Scientist: What surface of the target does this binder cover?

Colleague: Mostly a hydrophobic face formed by the beta strands of a DUF503 domain-containing protein from Clostridia. The structures and binding outcomes here are all computed, with none measured.

Scientist: The target sequence is: MPLMVIGVGRATLRIAGARSLKDKRRVLKSLLTRLHNRFNVAAAEVGLHDRHREAEIGIACVSTAGSHADSILAAILEFLQIQGDIELIDYHTELF

The starting design, a 63-residue minibinder, is: VRRLYELVRRLRKLRLQYGALEMILEAMKRNPEHWPGITIEEIRRQMEIVRREMEEVERELRR

Predicted starting complex, target first:
């Protein structure tokens, strides 16, 4: 198998407008759809499931070059920062 | 003590890698056209490599 680099991102979000878990799920579904339309990545809620105004999103990508994986993860950071329905609180990345 | 710390840290990293591969595998099953040049079989092979590495570290931790 050729070289495979796995990029991982973890984002902590605040969803100030969500008043219930149903509201949060609607916001996250919309956000995840926008992420998947913009980038070829896997993404899902991975933490803070019981909080209606907070979420932790896991992001995974695969590439043959570490610089390309880093570029994808950096572009996702910029993308998340400009979304009007969430506030990005924290963002961490790691390559494998 | 330092060796134990390094093994725990390595295991944590391997678990993160495995979880990311699981997420990619599930995404590929739903939208295979979004992942050109990479196959489900290739992801499964990488998952097995990581799983064997995790088992090796777990064995070392039992010593």
């Amino acid at each position: 198998m050729p070289l495979m680099v796995i990029g991982v991102g973890r984002a902590t979000l605040r969803i100030a407008g969500a008043r219930s878990l149903k509201d949060k799920r609607r916001v996250l579904k919309s956000l995840l759809t926008r992420l998947h339309n913009r980038f070829n990545v896997a993404a899902a809620e991975v933490g803070l499931h019981d909080r209606h105004r907070e979420a932790e999103i896991g992001i995974a990508c695969v590439s043959t070059a570490g610089s390309h994986a880093d570029s994808i993860l950096a572009a996702i950071l910029e993308f998340l920062q400009i979304q009007g329905d969430i506030e990005l609180i924290d963002y961490h990345t790691e390559l494998f | 003590v330092r060796r134990l710390y390094e093994l725990v840290r390595r295991l944590r990293k391997l678990r993160l890698q495995y979880g990311a591969l699981e997420m990619i595998l599930e995404a590929m099953k739903r939208n295979p056209e979004h992942w050109p040049g990479i196959t489900i079989e290739e992801i499964r092979r990488q998952m097995e490599i990581v799983r064997r590495e995790m088992e090796e570290v777990e064995r070392e931790l039992r010593r």

On the binder's first helix, Lys13 forms a salt bridge with target Glu94 and rests on Phe96, while Ile24 sits against target Ile6, Ala60 and Cys61. What comes of swapping Lys13 to Asn and Ile24 to Trp?

Colleague: That variant scores far below the start, with no reliable bound arrangement. Asparagine lacks the charge for the salt bridge, and tryptophan may be too bulky, so either could be responsible.

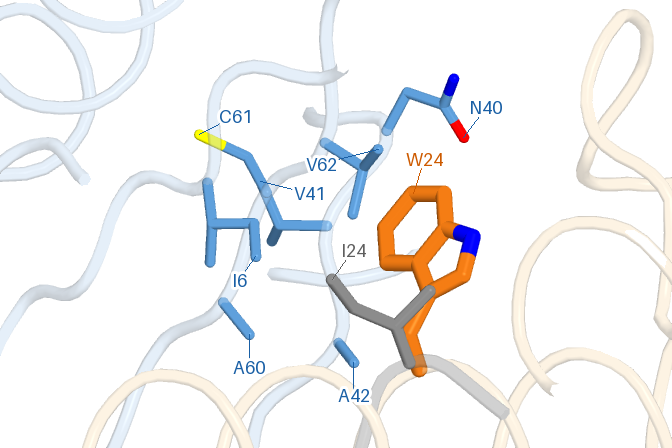
Ile24 to Trp near target Ile6, Ala60 and Cys61, with the old side chain gray, the new one orange and target residues blue. Each close-up shows one of several predicted models, with close polar atoms joined by dashes; only those that persist from model to model count as bonds in the text.

Scientist: Binder loop residue His34 grazes target Asn40, and Glu41, on the binder's second helix, has no lasting contact. What if both become Tyr?

Colleague: Predicted binding is about the same, so neither is kept. Tyr34 lies against target Asn40 and makes a backbone hydrogen bond to it, apparently to little benefit. Tyr41 finds no steady partner.

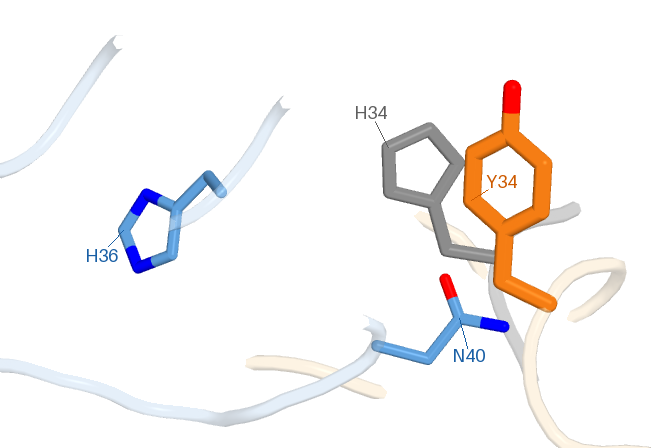
His34 to Tyr beside target His36 and Asn40.

Scientist: How about Lys13 to Arg at that salt bridge, with Ala20 to Gly, where alanine brushes target Ile6, Val8 and Ala60?

Colleague: The pair is predicted to stabilize the complex and gives the best design so far. Arg13 keeps lysine's partners, and Gly20 skims target Val8 and Ala60. Binder Leu16 reaches target Arg10 and binder Met23 reaches target Ile59. The helix may settle differently, but neither swap can be credited alone.

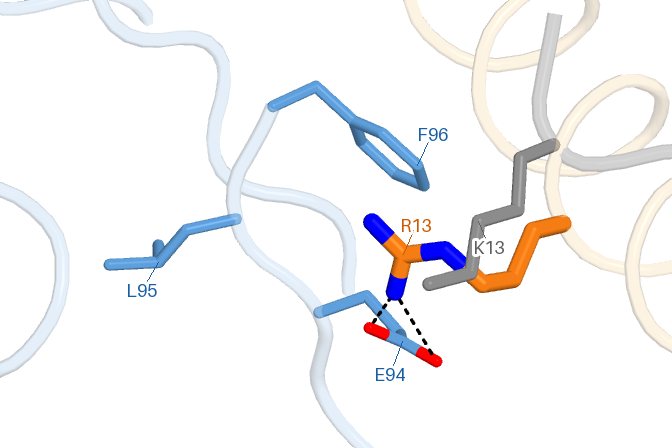
Lys13 to Arg with target Glu94, Leu95 and Phe96.

Scientist: Binder Gly19 makes no regular contact. What does Gly19 to Gln do?

Colleague: It scores about level, and glycine stays. Glutamine hydrogen-bonds to target Arg10 and touches Val46, perhaps only repaying the cost of displacing water and ordering a flexible side chain.

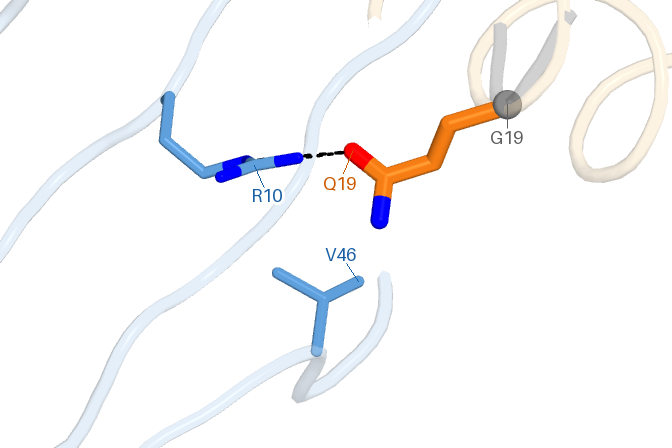
Gly19 to Gln near target Arg10 and Val46.

Scientist: Binder Gln17 lies on target Phe96, and binder Ala27 now hardly meets target Ala42. What about Gln17 to Leu with Ala27 to Asn?

Colleague: This variant is more likely to bind, by the model, and both swaps carry forward. Leu17 spans target Ile6 and Phe96, and Asn27 rests on Ala42, though binder Met23 and His34 lose some contacts. Leucine plausibly suits that nonpolar patch, but Asn27 may contribute too.

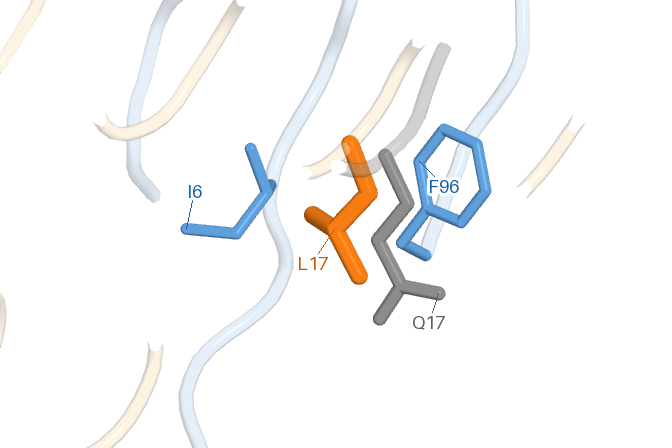
Gln17 to Leu beside target Ile6 and Phe96.

Scientist: Suppose that Leu17 goes to Tyr, along with Trp35 to Phe. The tryptophan, in the binder's loop, covers target Val41, Ala42 and Val62.

Colleague: That is predicted to weaken binding greatly. Tyr17 keeps leucine's partners, but Phe35 retains only target Val62. The smaller ring probably covers too little, although tyrosine may share the blame.

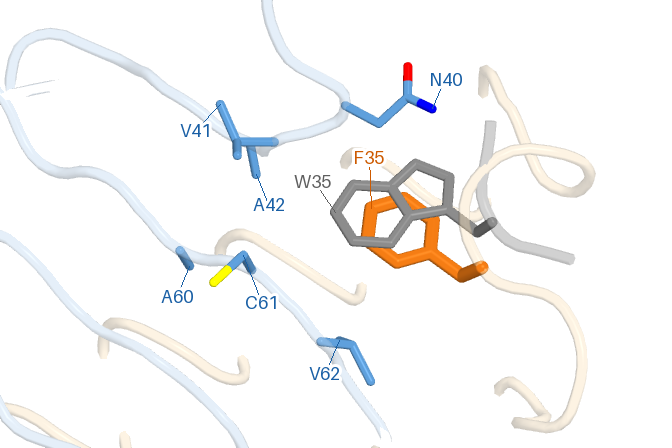
Trp35 to Phe near target Val41, Ala42 and Val62.

Scientist: Binder Arg13 engages target Glu94 and Phe96, and binder Ile24 now meets target Ile6, Ala60 and Val62. What happens with Arg13 to Lys and Ile24 to Phe?

Colleague: The variant falls far below the best design so far, and the model cannot place it confidently. Lysine was tolerated at the start, so crowding by the rigid ring at 24 is the likelier cause.

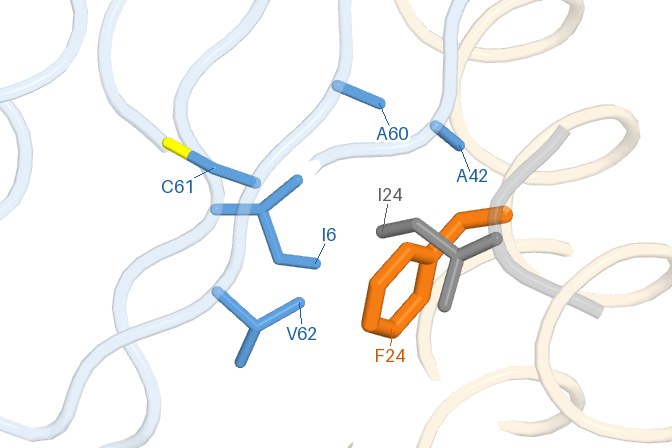
Ile24 to Phe among target Ile6, Ala60 and Val62.

Scientist: The binder's own Val8 has no steady partner on the target, while its Leu17 touches target Ile6 and Phe96. And Val8 to Glu with Leu17 to Lys?

Colleague: Predicted binding hardly changes, and neither is adopted. Glu8 stays off the interface, and Lys17 keeps only Phe96. Lysine's hydrocarbon stem may partly stand in for leucine, while added contacts from binder Met23 and Ile43 may compensate.

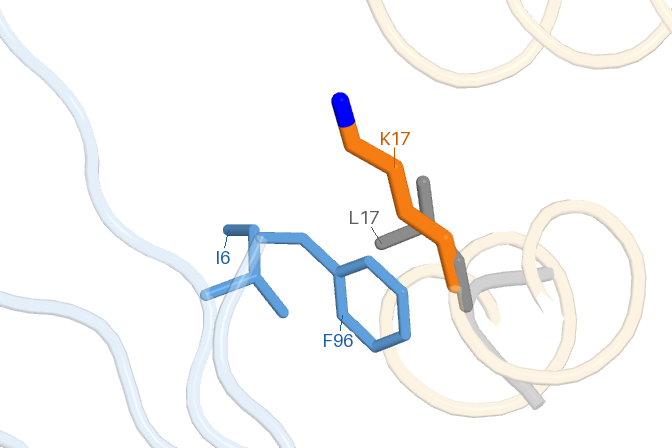
Leu17 to Lys with target Ile6 and Phe96.

Scientist: Binder Leu16 sits among target Val8, Arg10, Glu94 and Phe96. How does Leu16 to Tyr fare alongside Ile24 to Phe?

Colleague: It is far less likely to bind, by the model, and its placement is uncertain. Each variant with an aromatic residue at 24 has behaved this way, suggesting limited room there and leaving tyrosine's own effect unknown.

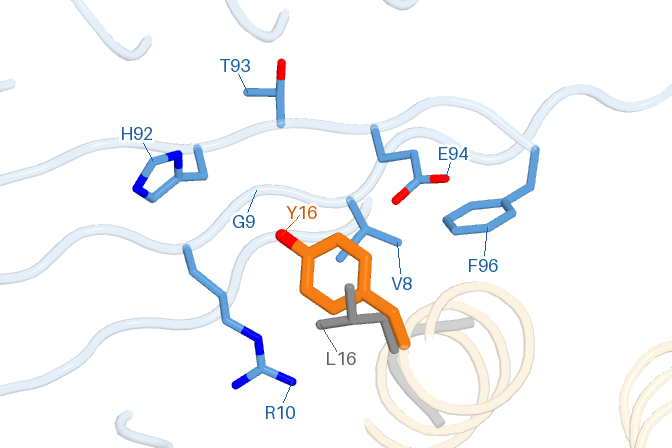
Leu16 to Tyr near target Val8, Arg10, Glu94 and Phe96.

Scientist: Binder Gly20 skims target Val8 and Ala60, and Ile43, on the binder's second helix, grazes target Met4. What about Gly20 to Phe and Ile43 to Val?

Colleague: Together they are predicted to destabilize the complex. Phe20 contacts target Val8, Gly58, Ile59 and Ala60, but binder Arg13 and Leu16 lose some packing, and Val43 leaves Met4. The ring may prop the helix away from the sheet, though the shorter valine could also matter.

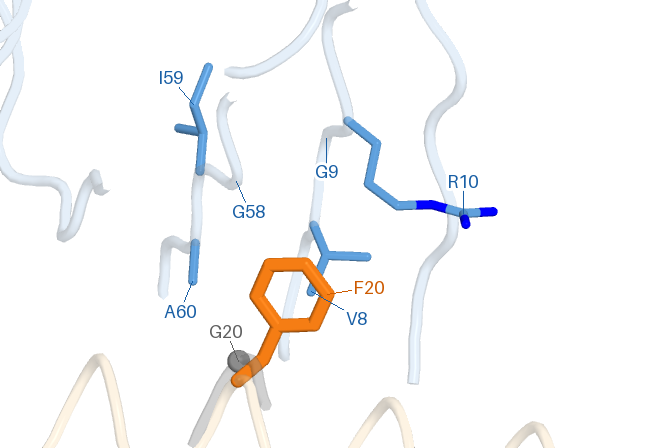
Gly20 to Phe beside target Val8, Gly58, Ile59 and Ala60.

Scientist: Take Arg13 to Leu and Leu17 to Ile. Both old residues touch target Phe96, with arginine also on Glu94 and leucine on Ile6.

Colleague: That scores far below the best design so far, without a dependable bound structure. Removing the charge that pairs with Glu94 is a plausible cause, as is isoleucine's branching next to the backbone.

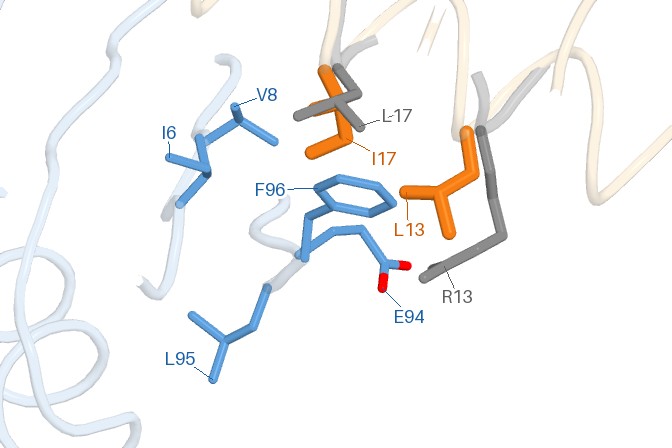
Arg13 to Leu and Leu17 to Ile with target Ile6, Glu94 and Phe96.

Scientist: Binder Met23 lies over target Gly58 and Ile59, and binder Asn27 over target Ala42. What follows from Met23 to Tyr and Asn27 to Leu?

Colleague: Binding becomes much less likely, by the model, and no convincing arrangement emerges. Flexible methionine may follow this surface better than tyrosine, but there are no contacts to separate the two swaps.

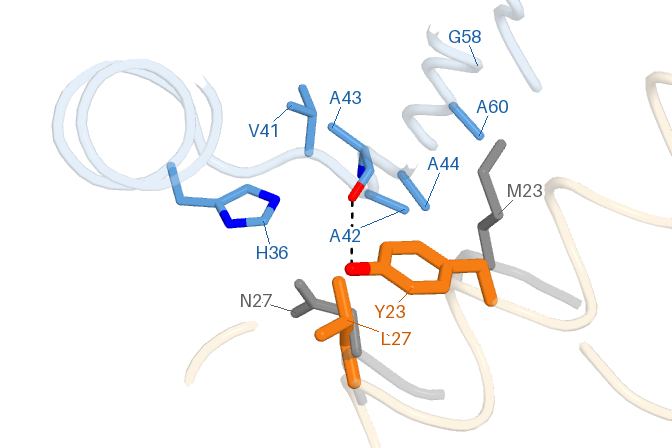
Met23 to Tyr and Asn27 to Leu near target Ala42, Ala43 and Gly58.

Scientist: And Leu16 to Val alone, where leucine meets target Val8, Arg10, Glu94 and Phe96?

Colleague: It is predicted to strengthen binding and becomes the best design so far. Val16 keeps just Val8 and Phe96, but binder Arg12 gains a salt bridge to target Glu94, and binder Arg13 hydrogen-bonds to the backbone of target Leu95. The shorter side chain probably gives the arginines room to approach.

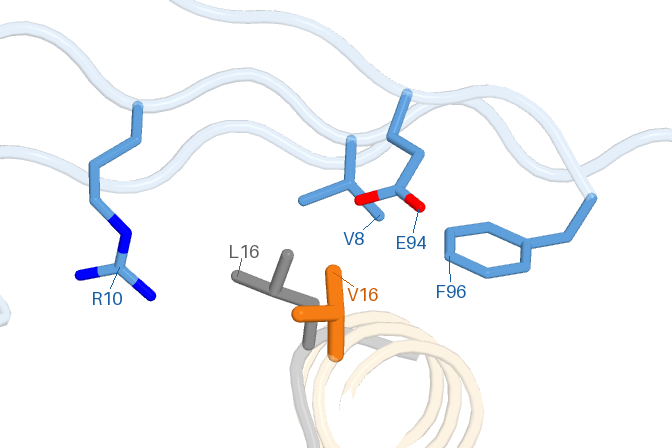
Leu16 to Val among target Val8, Arg10, Glu94 and Phe96.

Scientist: Asn31, in the binder's loop, has no persistent contact. What of Asn31 to Arg?

Colleague: It scores much the same, so asparagine remains. Arg31 leans on target His36, a helix residue beside the sheet, where contact seems to add little.

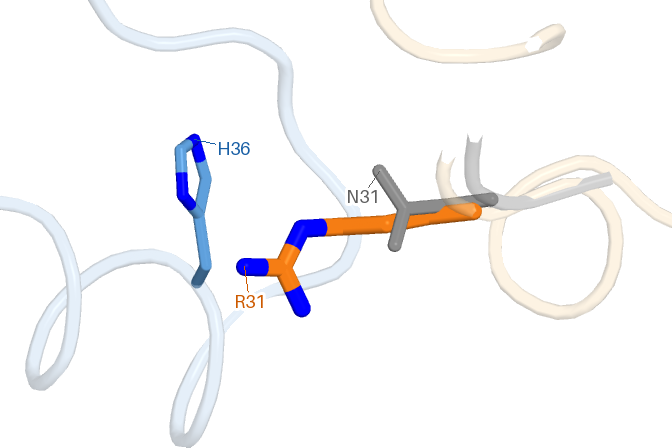
Asn31 to Arg beside target His36.

Scientist: What if Asn31 to Arg comes with Trp35 to Met? The tryptophan now covers target Val41, Ala42, Cys61 and Val62.

Colleague: That is predicted to weaken binding. Arg31 touches and hydrogen-bonds to target His36, but Met35 holds only Val62. Since Arg31 alone was neutral, losing the broad indole ring is the likely cost.

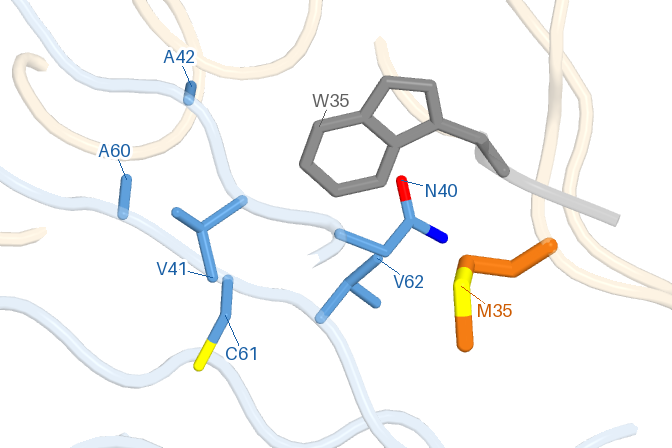
Trp35 to Met near target Val41, Ala42, Cys61 and Val62.

Scientist: Binder Val16 touches target Val8 and Phe96, and binder Leu17 touches target Ile6 and Phe96. How about Val16 to Ile with Leu17 to Val?

Colleague: The pair is predicted to destabilize the complex greatly. Val17 keeps leucine's partners, but Ile16 and Arg13 lose Phe96, and both the Arg12 salt bridge and the hydrogen bond to target Leu95 disappear. Extra bulk at 16 may displace the arginines, or valine at 17 may shift the helix.

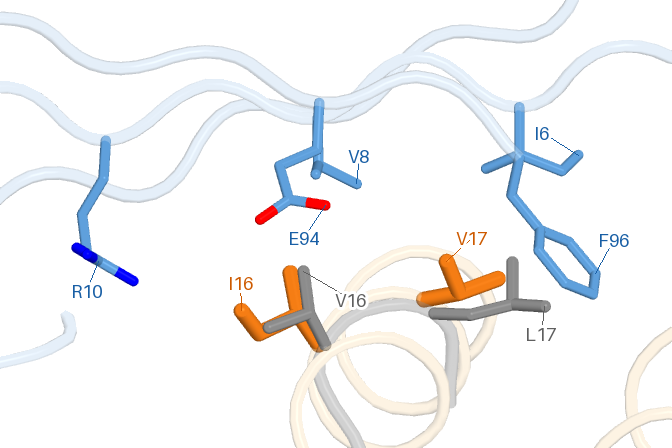
Val16 to Ile and Leu17 to Val with target Ile6, Val8 and Phe96.

Scientist: Which design is best overall?

Colleague: The one combining Lys13 to Arg, Leu16 to Val, Gln17 to Leu, Ala20 to Gly and Ala27 to Asn. It scores far above the start, with a confidently predicted interface.

Its sequence is: VRRLYELVRRLRRLRVLYGGLEMILENMKRNPEHWPGITIEEIRRQMEIVRREMEEVERELRR

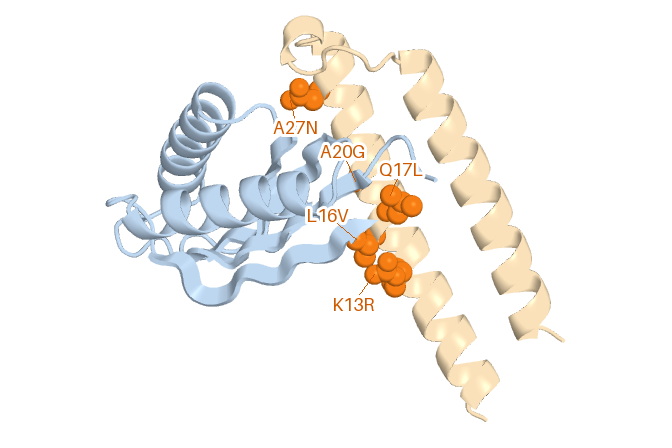
The final complex, with the target pale blue, the binder pale orange and side chains that differ from the start as orange spheres.

Scientist: So what does this target want from a binder?

Colleague: The predictions favor modest nonpolar side chains along the binder's first helix: Val16 and Leu17 around target Phe96, Met23 over target Ala42 and Gly58, and Ile24 against target Ile6, Ala60 and Val62. Gly20 and Asn27 fit too, though each arrived with another swap. At one end, the model prefers binder Arg12 and Arg13 paired with target Glu94, and at the other, the broad ring of binder Trp35 over target Val41 and Val62.

The predictions argue against aromatics at binder position 24 and smaller residues at 35. Less certainly, because the swaps were paired, they disfavor rings at 20 and 23, an uncharged residue at 13, and beta-branching at 17. Added contacts at the rim bring little predicted gain, whereas trimming a side chain can help its neighbors reach the target.